An arginine sits on a strand at the heart of this site, a lone kind of neighbor for the tryptophan and the five methionines around it. The site therefore asks a binder for two things at once: a partner for a positive charge, and greasy surface for the side chains nearby. The target is a TfoX/Sxy family protein from Actinomycetes, possibly one domain of it.

Target sequence: MAYDEDVADRIREALSGEVVREQRMFGGLSFMVHEKMVAALNGDRVLLRCAAERAEELIEDEGADPAMMRGKEMAKGWIEVDLSRFGSAEDTGFWITAALDHNRAVTGN

The binder is a nanobody, numbered here sequentially along the chain rather than by an antibody scheme.

Starting nanobody: QVQLQESGGGLVQAGGSLRLSCAASGQTLNVATMGWFRQAPGKEREFVALINRFLDFEYYADSVQGRFTISRDNAETTVYLQMNSLKPEDTAVYYCAAVNNSTSTDPSAYAYWGQGTQVTVSS

This is the structural model for those sequences.
Amino acid sequence: MAYDEDVADRIREALSGEVVREQRMFGGLSFMVHEKMVAALNGDRVLLRCAAERAEELIEDEGADPAMMRGKEMAKGWIEVDLSRFGSAEDTGFWITAALDHNRAVTGN
Amino acid sequence: QVQLQESGGGLVQAGGSLRLSCAASGQTLNVATMGWFRQAPGKEREFVALINRFLDFEYYADSVQGRFTISRDNAETTVYLQMNSLKPEDTAVYYCAAVNNSTSTDPSAYAYWGQGTQVTVSS
Repeated sequence: MAYDEDVADRIREALSGEVVREQRMFGGLSFMVHEKMVAALNGDRVLLRCAAERAEELIEDEGADPAMMRGKEMAKGWIEVDLSRFGSAEDTGFWITAALDHNRAVTGN
Repeated sequence: QVQLQESGGGLVQAGGSLRLSCAASGQTLNVATMGWFRQAPGKEREFVALINRFLDFEYYADSVQGRFTISRDNAETTVYLQMNSLKPEDTAVYYCAAVNNSTSTDPSAYAYWGQGTQVTVSS
């Protein structure tokens, strides 16, 4: 397994009000809502897609990092968060809410 | 179960432009990455550009950075390669490729391939 199954279950629970499609990608597990990625669980990091302004706040104030792919910074709004920040339903809910807010805004849901 | 069809190749003078298209059909829902590779006579197939539609991420070989642009249509069934400032060294057969779960620049990571389209750049 290339991803923490307990964290995957907490993410599933945080997304329980949504129709979610899971897809294995990048050696981990990705969660799509309305065919846009909300979260990806890969090793000891969780990738999240947030609004650009929210991502800046989370990086500055909550210990998130700008997301990187192939040594290149991804578009604004992509952040990576250490797996340890997903240790409880409450903590997981905090991060997933940030990603869902963006998802709803861009998909009109 | 994914079929890829390239179009748009041809003969162009150095400094000119061409736009290649790659239409994907079949079971495309899970296709994360589409890319372009090229092969000149006597050379190995080399990476040109890729786009990952779930990450909105594009990546280019150093030799084409700033001259070529990969893009996709809103329905995400067609990918384009806009080739500007073409050089004779860009002469090759260009192949479209696709894969469900990678952003690799290695041809061996790609599961689906088109038949190729010839691009010839004359001086």

The arginine is the target's Arg49. The binder reaches it with Asp56 in CDR2, while Phe54 and Leu55 lie against methionines and CDR3 runs along Phe26 and Arg70. Nothing here comes from the bench: the structures are computed, and each effect is called from a structure prediction model's own score for the interface. The starting design is the first reference; a swap joins it only when the score improves.

The first step makes two swaps in CDR2, L55Y and D56W. In the reference, Leu55 packs against the target's Phe26, Met37, Met74 and Trp78, and Asp56 forms a salt bridge with Arg49. The pair scores far below the reference, which stays as it is. The model no longer places the binder with confidence, so there are no new contacts to read. One likely factor is that tryptophan carries no charge to offer Arg49.

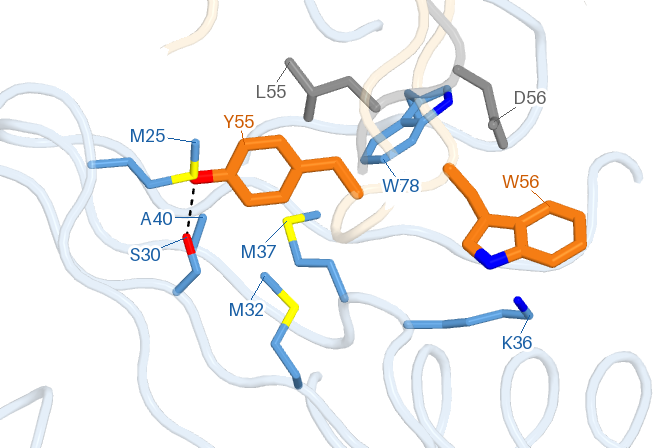
L55Y and D56W in close-up, old side chains gray, new ones orange, and target residues including Met25, Met37 and Trp78 blue. These views use one predicted model apiece and draw its polar contacts as dashes; the description keeps to bonds found in a majority of the models.

Next come F54L in CDR2 and T105Q in CDR3. Phe54 packs on the target's Met25 and Met32; Thr105 only grazes Arg70. The calculation strongly disfavors the combination, and the reference is kept. Again the predicted placement is too uncertain to interpret. Leucine lacks the aromatic ring that phenylalanine lays on the methionines, which may matter, but the two swaps cannot be separated.

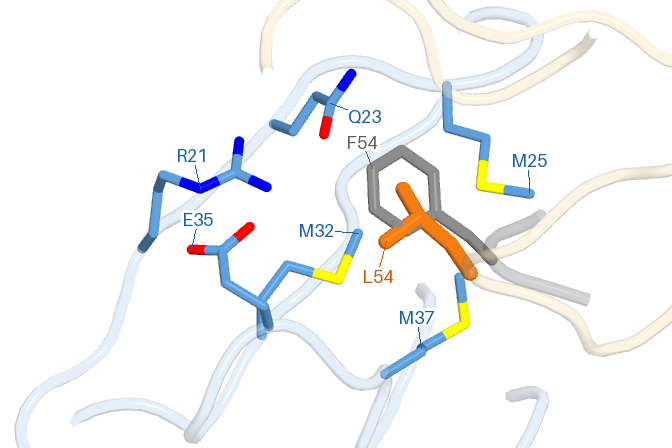
F54L in close-up, with target residues including Met25, Met32 and Met37.

The third step pairs D56T with Y59I. Asp56 holds the salt bridge to Arg49, and Tyr59 packs on the target's Arg70. Together the swaps are predicted to be severely damaging, and neither is carried forward. No reliable interface emerges. Threonine is neutral, so Arg49 probably loses its charged partner.

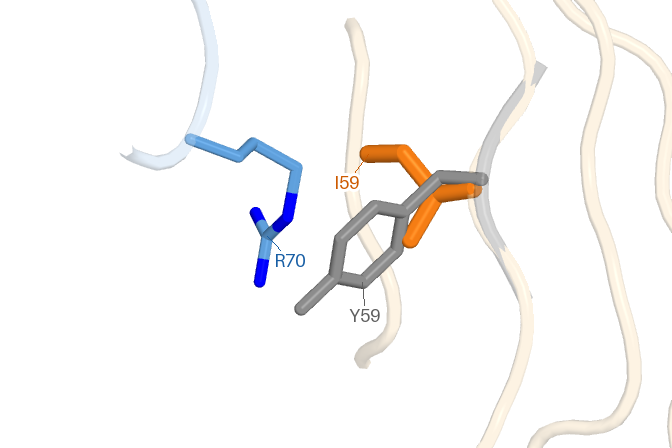
Y59I in close-up beside the target's Arg70, with the variant laid onto the earlier design's pose.

L55I and Y59D are tried together next. Leu55 covers Phe26, Met37, Met74 and Trp78, while Tyr59 lies on Arg70. This pair is predicted to be tolerated: it scores about level with the reference, which does not change. Ile55 keeps every one of leucine's contacts, and Asp59 gains salt bridges to the target's Arg70 and Lys72. Elsewhere, Ala32 now packs on Met25, Asn101 no longer does, and the backbone hydrogen bond from Thr103 to Arg70 is gone. The new charge pairing may offset what is lost.

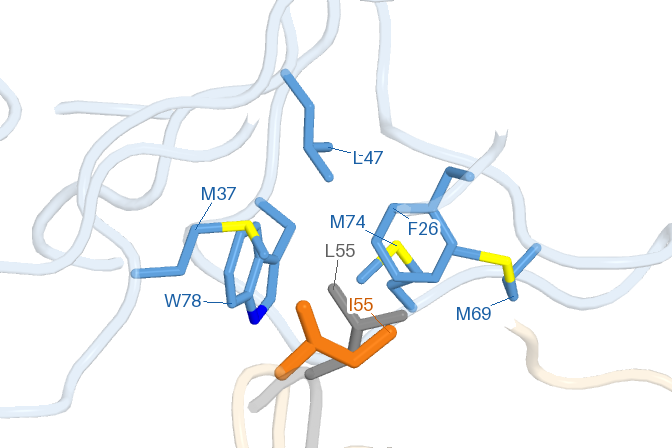
L55I in close-up, with target residues including Phe26, Met37, Met74 and Trp78.

The following step puts L29R in CDR1 alongside L55I. Leu29 packs on the target's Arg21, and Leu55 sits on its usual nonpolar patch. The score barely moves, so the reference stands. Ile55 again keeps the old contacts. Arg29 lands near Arg21, a like charge, but also forms a salt bridge with the target's Glu35. Ala32 picks up packing on Met25 as Asn101 gives it up. Repulsion and attraction around Arg29 may roughly cancel.

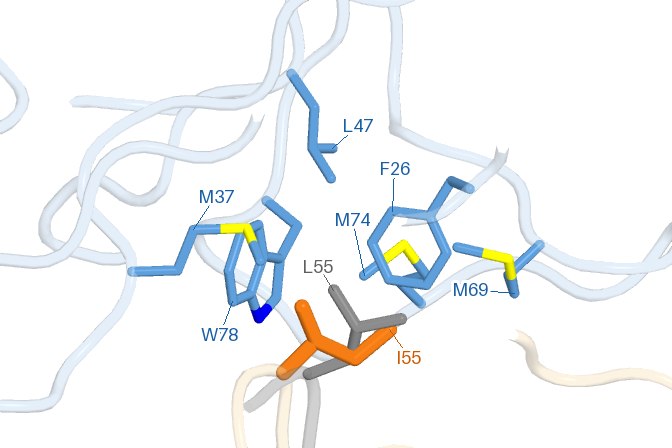
L55I in close-up in this second pairing, with target residues including Phe26, Met37, Met74 and Trp78.

L55Y returns, now with D56L. The residues replaced are the leucine over Phe26, Met37, Met74 and Trp78, and the aspartate paired with Arg49. The variant scores far below the reference and is dropped. Its pose is not predicted confidently. Leucine, like tryptophan and threonine before it, cannot balance Arg49's charge. Since L55Y has twice arrived together with the loss of Asp56, its own effect remains unknown.

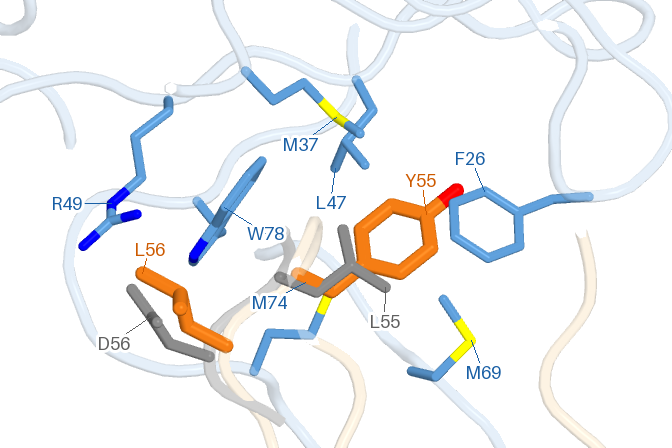
L55Y and D56L in close-up, laid onto the earlier design's pose, with target residues including Phe26, Met37, Arg49 and Trp78.

The next step combines D56Y with N101V in CDR3. Asp56 bridges to Arg49; Asn101 packs on Met25 and shares a backbone-to-backbone hydrogen bond with the target's Phe26. The calculation disfavors this pair by a wide margin, leaving the reference untouched. The model does not settle on a trustworthy interface. Tyrosine is polar but uncharged, and that seems a poor substitute beside Arg49, though N101V could share the blame.

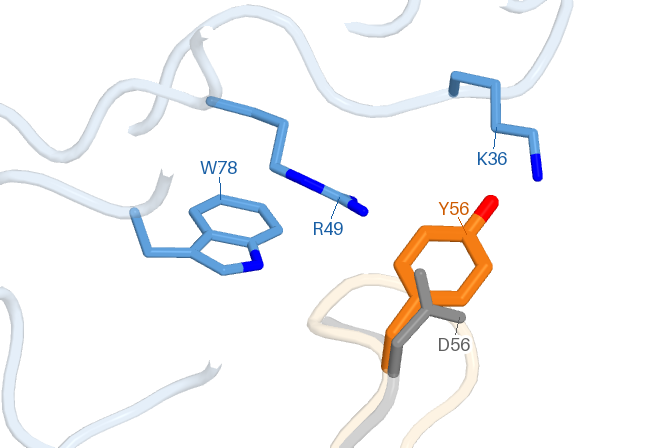
D56Y in close-up, laid onto the earlier design's pose, with the target's Lys36, Arg49 and Trp78.

Now N30R in CDR1 meets N101D in CDR3. Asn30 hydrogen-bonds to the target's Arg21 and touches Gln23, both by packing and through its backbone. Asn101 has the Met25 and Phe26 contacts just described. The pair scores above the reference, and both swaps are carried forward. Arg30 keeps its contacts with Gln23 but now sits near Arg21, a like charge; Asp101 keeps both of the old contacts. These contacts do not explain the gain, and the swaps are not tested apart.

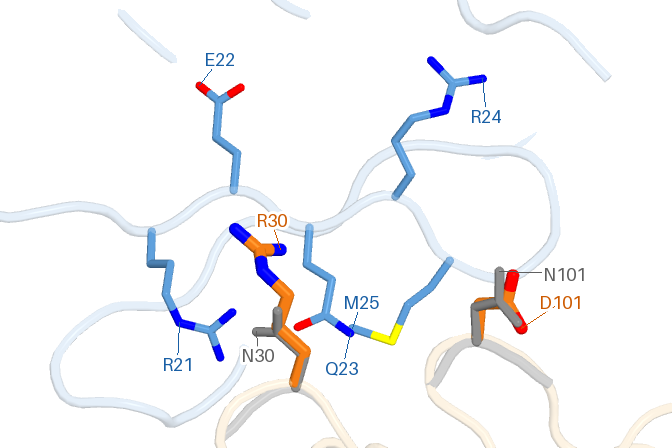
N30R and N101D in close-up, with target residues including Arg21, Gln23 and Met25.

From this new reference, F54Y is joined by D101N, which restores the original residue at 101. Phe54 rests on Met25 and Met32; Asp101 packs on Met25 and bonds backbone to backbone with Phe26. The result scores far below the reference, so Phe54 and Asp101 remain. Tyr54 still packs on both methionines and adds hydrogen bonds to the target's Arg21 and Glu35. Asn101 keeps the backbone bond but not the Met25 packing, and Thr105 loses a hydrogen bond to Arg70. The added bonds evidently do not compensate; a polar hydroxyl near methionines may be unwelcome.

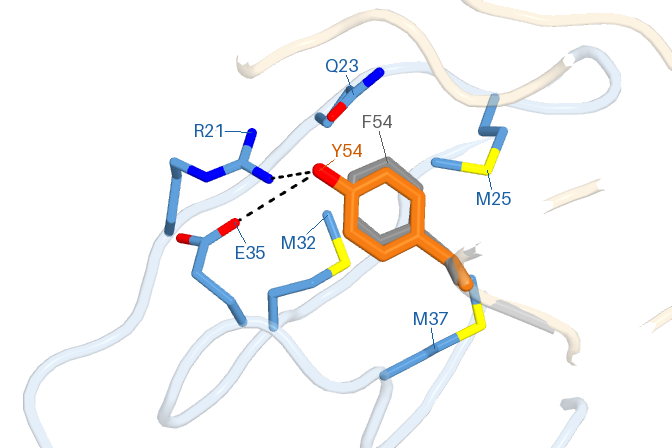
F54Y in close-up, with target residues including Arg21, Met25, Met32 and Glu35.

T103A and S104L change neighbors in CDR3. Thr103 packs on the target's Phe26 and Met69 and makes a backbone hydrogen bond to Arg70, which Ser104 merely brushes. The two swaps are predicted to be tolerated, with no real change in score, and are not adopted. Ala103 packs on Met69 and Arg70 and keeps the backbone bond; Leu104 just reaches Phe26. Ser102 also packs on Phe26, and Asp101 now bonds to that residue's backbone through its side chain instead of its own backbone. Retaining the backbone bond at 103 may help explain the small effect.

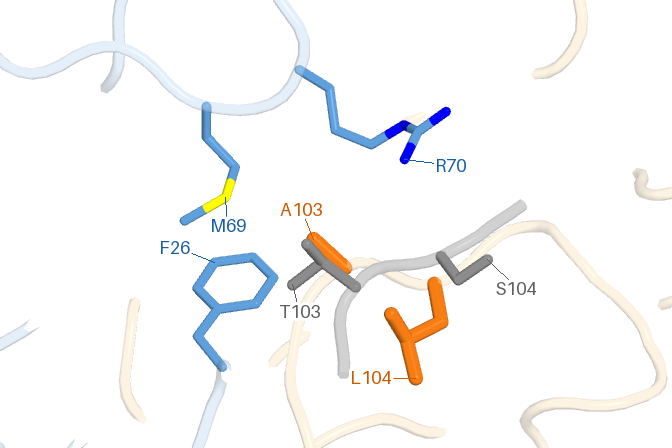
T103A and S104L in close-up, with the target's Phe26, Met69 and Arg70.

D56E is made alone. Asp56 is the salt-bridge partner of Arg49. Here the swap is predicted to be advantageous, and Glu56 enters the reference. The salt bridge to Arg49 is still there. Glutamate has the same charge on a longer side chain, and that extra reach may suit this spot.

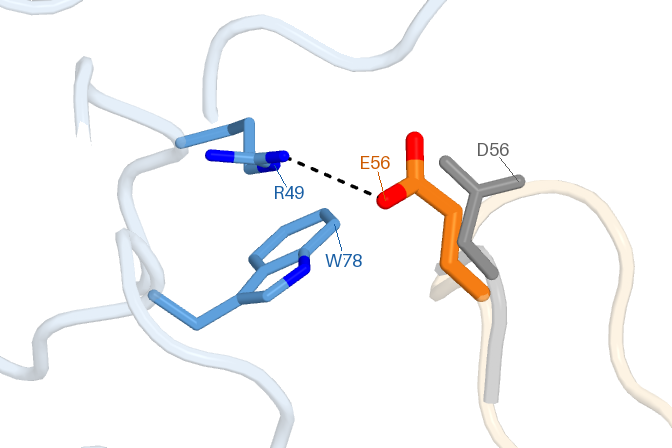
D56E in close-up, with the target's Arg49 and Trp78.

F54I and T103N come next. Phe54 packs on Met25 and Met32, and Thr103 offers its backbone hydrogen bond to Arg70. The pair scores below the reference and is set aside. Ile54 touches both methionines plus Met37, and Asn103 packs on Phe26 and Met69, but the bond to Arg70 disappears and Leu29 no longer packs on Arg21. The missing aromatic ring at 54 is one plausible cost, though the contributions cannot be divided.

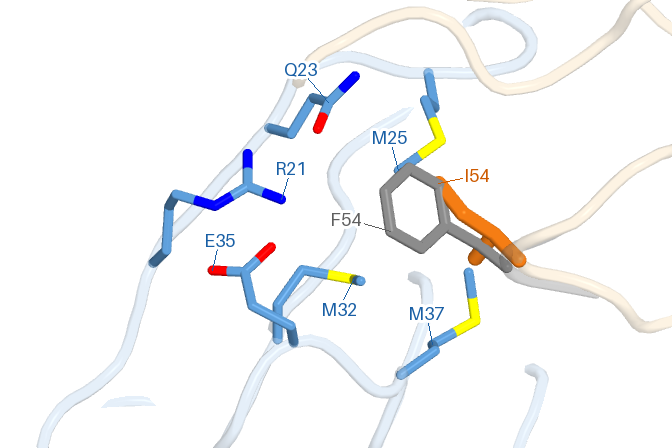
F54I in close-up, with target residues including Met25, Met32 and Met37.

At the far side of CDR2, F57V is combined with Y59F. Phe57 packs on the target's Met69 and Arg70, and Tyr59 on Arg70 and Lys72. The score is about equal to the reference, which is retained. Val57 packs on Met69 and Met74, Phe59 on Met69 and Arg70. Leu55 gains Met69 but loses a backbone hydrogen bond to Trp78, and Arg53 comes near Arg21, a like charge. Both new side chains are nonpolar and still find methionine, which probably limits the damage.

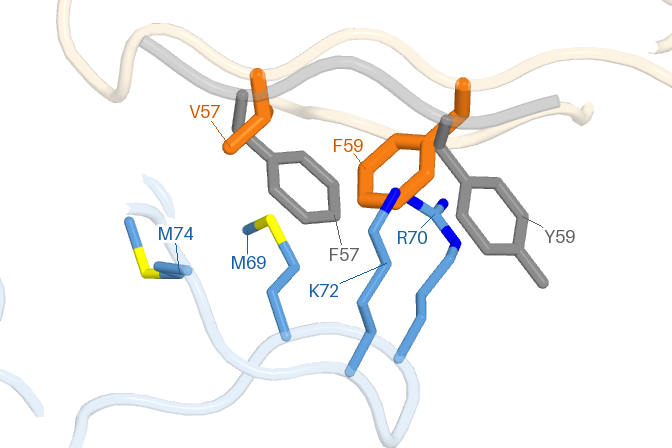
F57V and Y59F in close-up, with the target's Met69, Arg70, Lys72 and Met74.

F54L is tried again, this time with D101E. Phe54 lies on Met25 and Met32, and Asp101 holds its backbone-to-backbone bond with Phe26. The calculation disfavors the pair, and the reference is unchanged. Leu54 still packs on both methionines; Glu101 keeps the backbone bond and packs on the target's Arg24. Leu55 adds Met25, while Arg53 again approaches Arg21. Leucine's smaller, non-aromatic surface may be the weakness, but D101E could contribute.

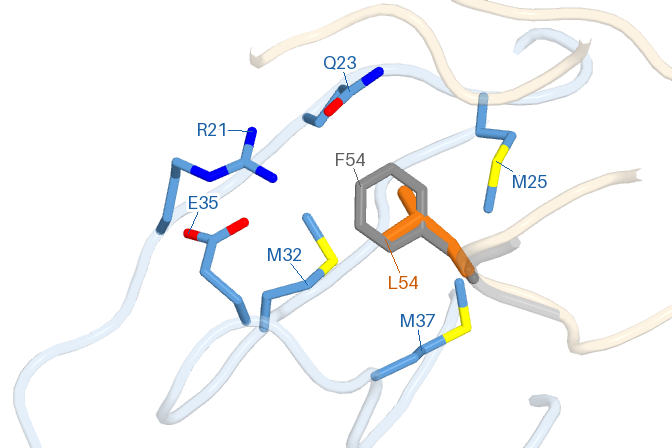
F54L in close-up in this second pairing, with target residues including Met25, Met32 and Met37.

The next step takes N52L in CDR2 with T103Y in CDR3. Asn52 scarcely meets the target's Phe26, and Thr103 has its backbone bond to Arg70. Together they score above the reference, and both are kept. Leu52 packs on Phe26 and Met69; Tyr103 packs on those two and Arg70, although its backbone bond is no longer seen. Ala32 gains Phe26, Phe54 gains Met37 and Leu55 gains Met69. More nonpolar and aromatic surface against Phe26 and Met69 is the likely benefit, shared between the swaps.

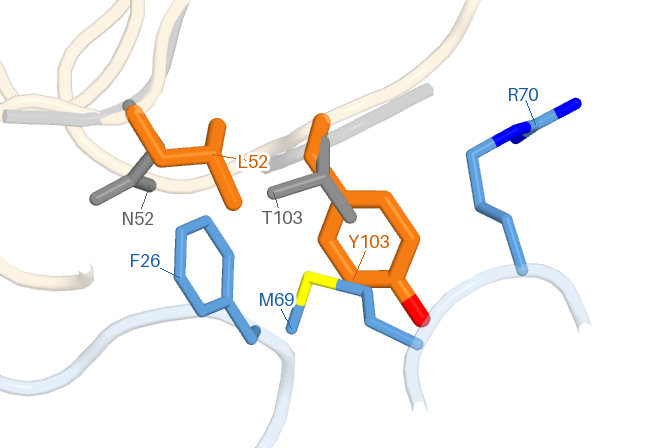
N52L and T103Y in close-up, with the target's Phe26, Met69 and Arg70.

L29I and L55Y follow. Leu29 packs on Arg21. Leu55 packs on Phe26, Met37, Met69, Met74 and Trp78, with a backbone hydrogen bond to Trp78. The pair is favored by the calculation, and both swaps join the reference. Ile29 adds a backbone hydrogen bond to Arg21 and packing on Glu35. Tyr55 gives up Trp78 but reaches Met25 and Leu47 while keeping Phe26 and the other methionines. Arg53 now forms a salt bridge with Glu35, Phe57 packs on Arg70, and Tyr103 regains its backbone bond to Arg70. Backbone bonds from Asn100 to Gln23 and between Asp101 and Phe26 are lost. Tyrosine's broad aromatic face probably suits the methionines, here with an acid still at 56.

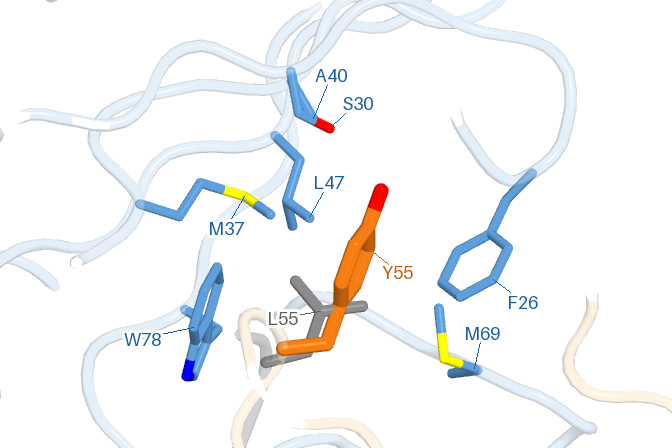
L55Y in close-up, with target residues including Phe26, Met37, Leu47, Met69 and Trp78.

The run ends here, and this last reference is its best design, predicted to be far better than the start. It carries L29I, N30R, N52L, L55Y, D56E, N101D and T103Y.

Final nanobody: QVQLQESGGGLVQAGGSLRLSCAASGQTIRVATMGWFRQAPGKEREFVALILRFYEFEYYADSVQGRFTISRDNAETTVYLQMNSLKPEDTAVYYCAAVNDSYSTDPSAYAYWGQGTQVTVSS

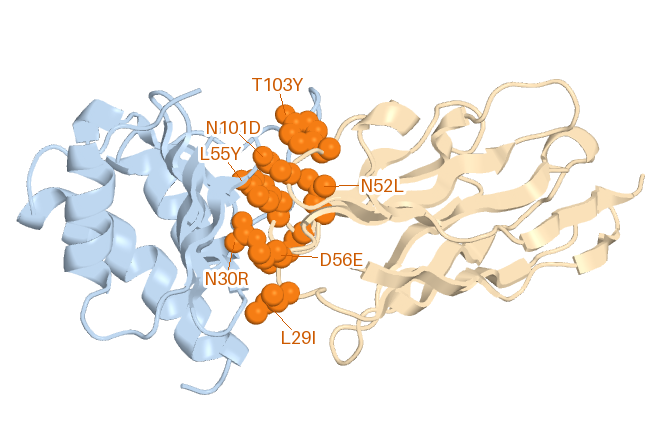
The whole final complex, target pale blue and binder pale orange, with the side chains that differ from the start shown as orange spheres.

What does this target want from a binder? The predictions most clearly favor an acid at 56, facing Arg49. Glutamate improves on aspartate in a swap made alone, while every neutral residue tried there falls far below, though always with a partner swap. At 54, they favor keeping phenylalanine on Met25 and Met32: tyrosine, isoleucine and leucine all appear only in losing pairs. At 55, a nonpolar or aromatic side chain fits the patch of Phe26 and methionines. Isoleucine is tolerated, and tyrosine belongs to a gaining pair once the acid at 56 is in place.

Around Phe26 and Met69, leucine at 52 and tyrosine at 103 are favored together. Position 59 seems more forgiving, since aspartate and phenylalanine both appear in tolerated pairs. Arginine at 30, aspartate at 101 and isoleucine at 29 also come from gaining pairs, so their separate worth is open. The main things to avoid are leaving Arg49 without a negative partner and giving up the phenylalanine at 54, even for extra hydrogen bonds.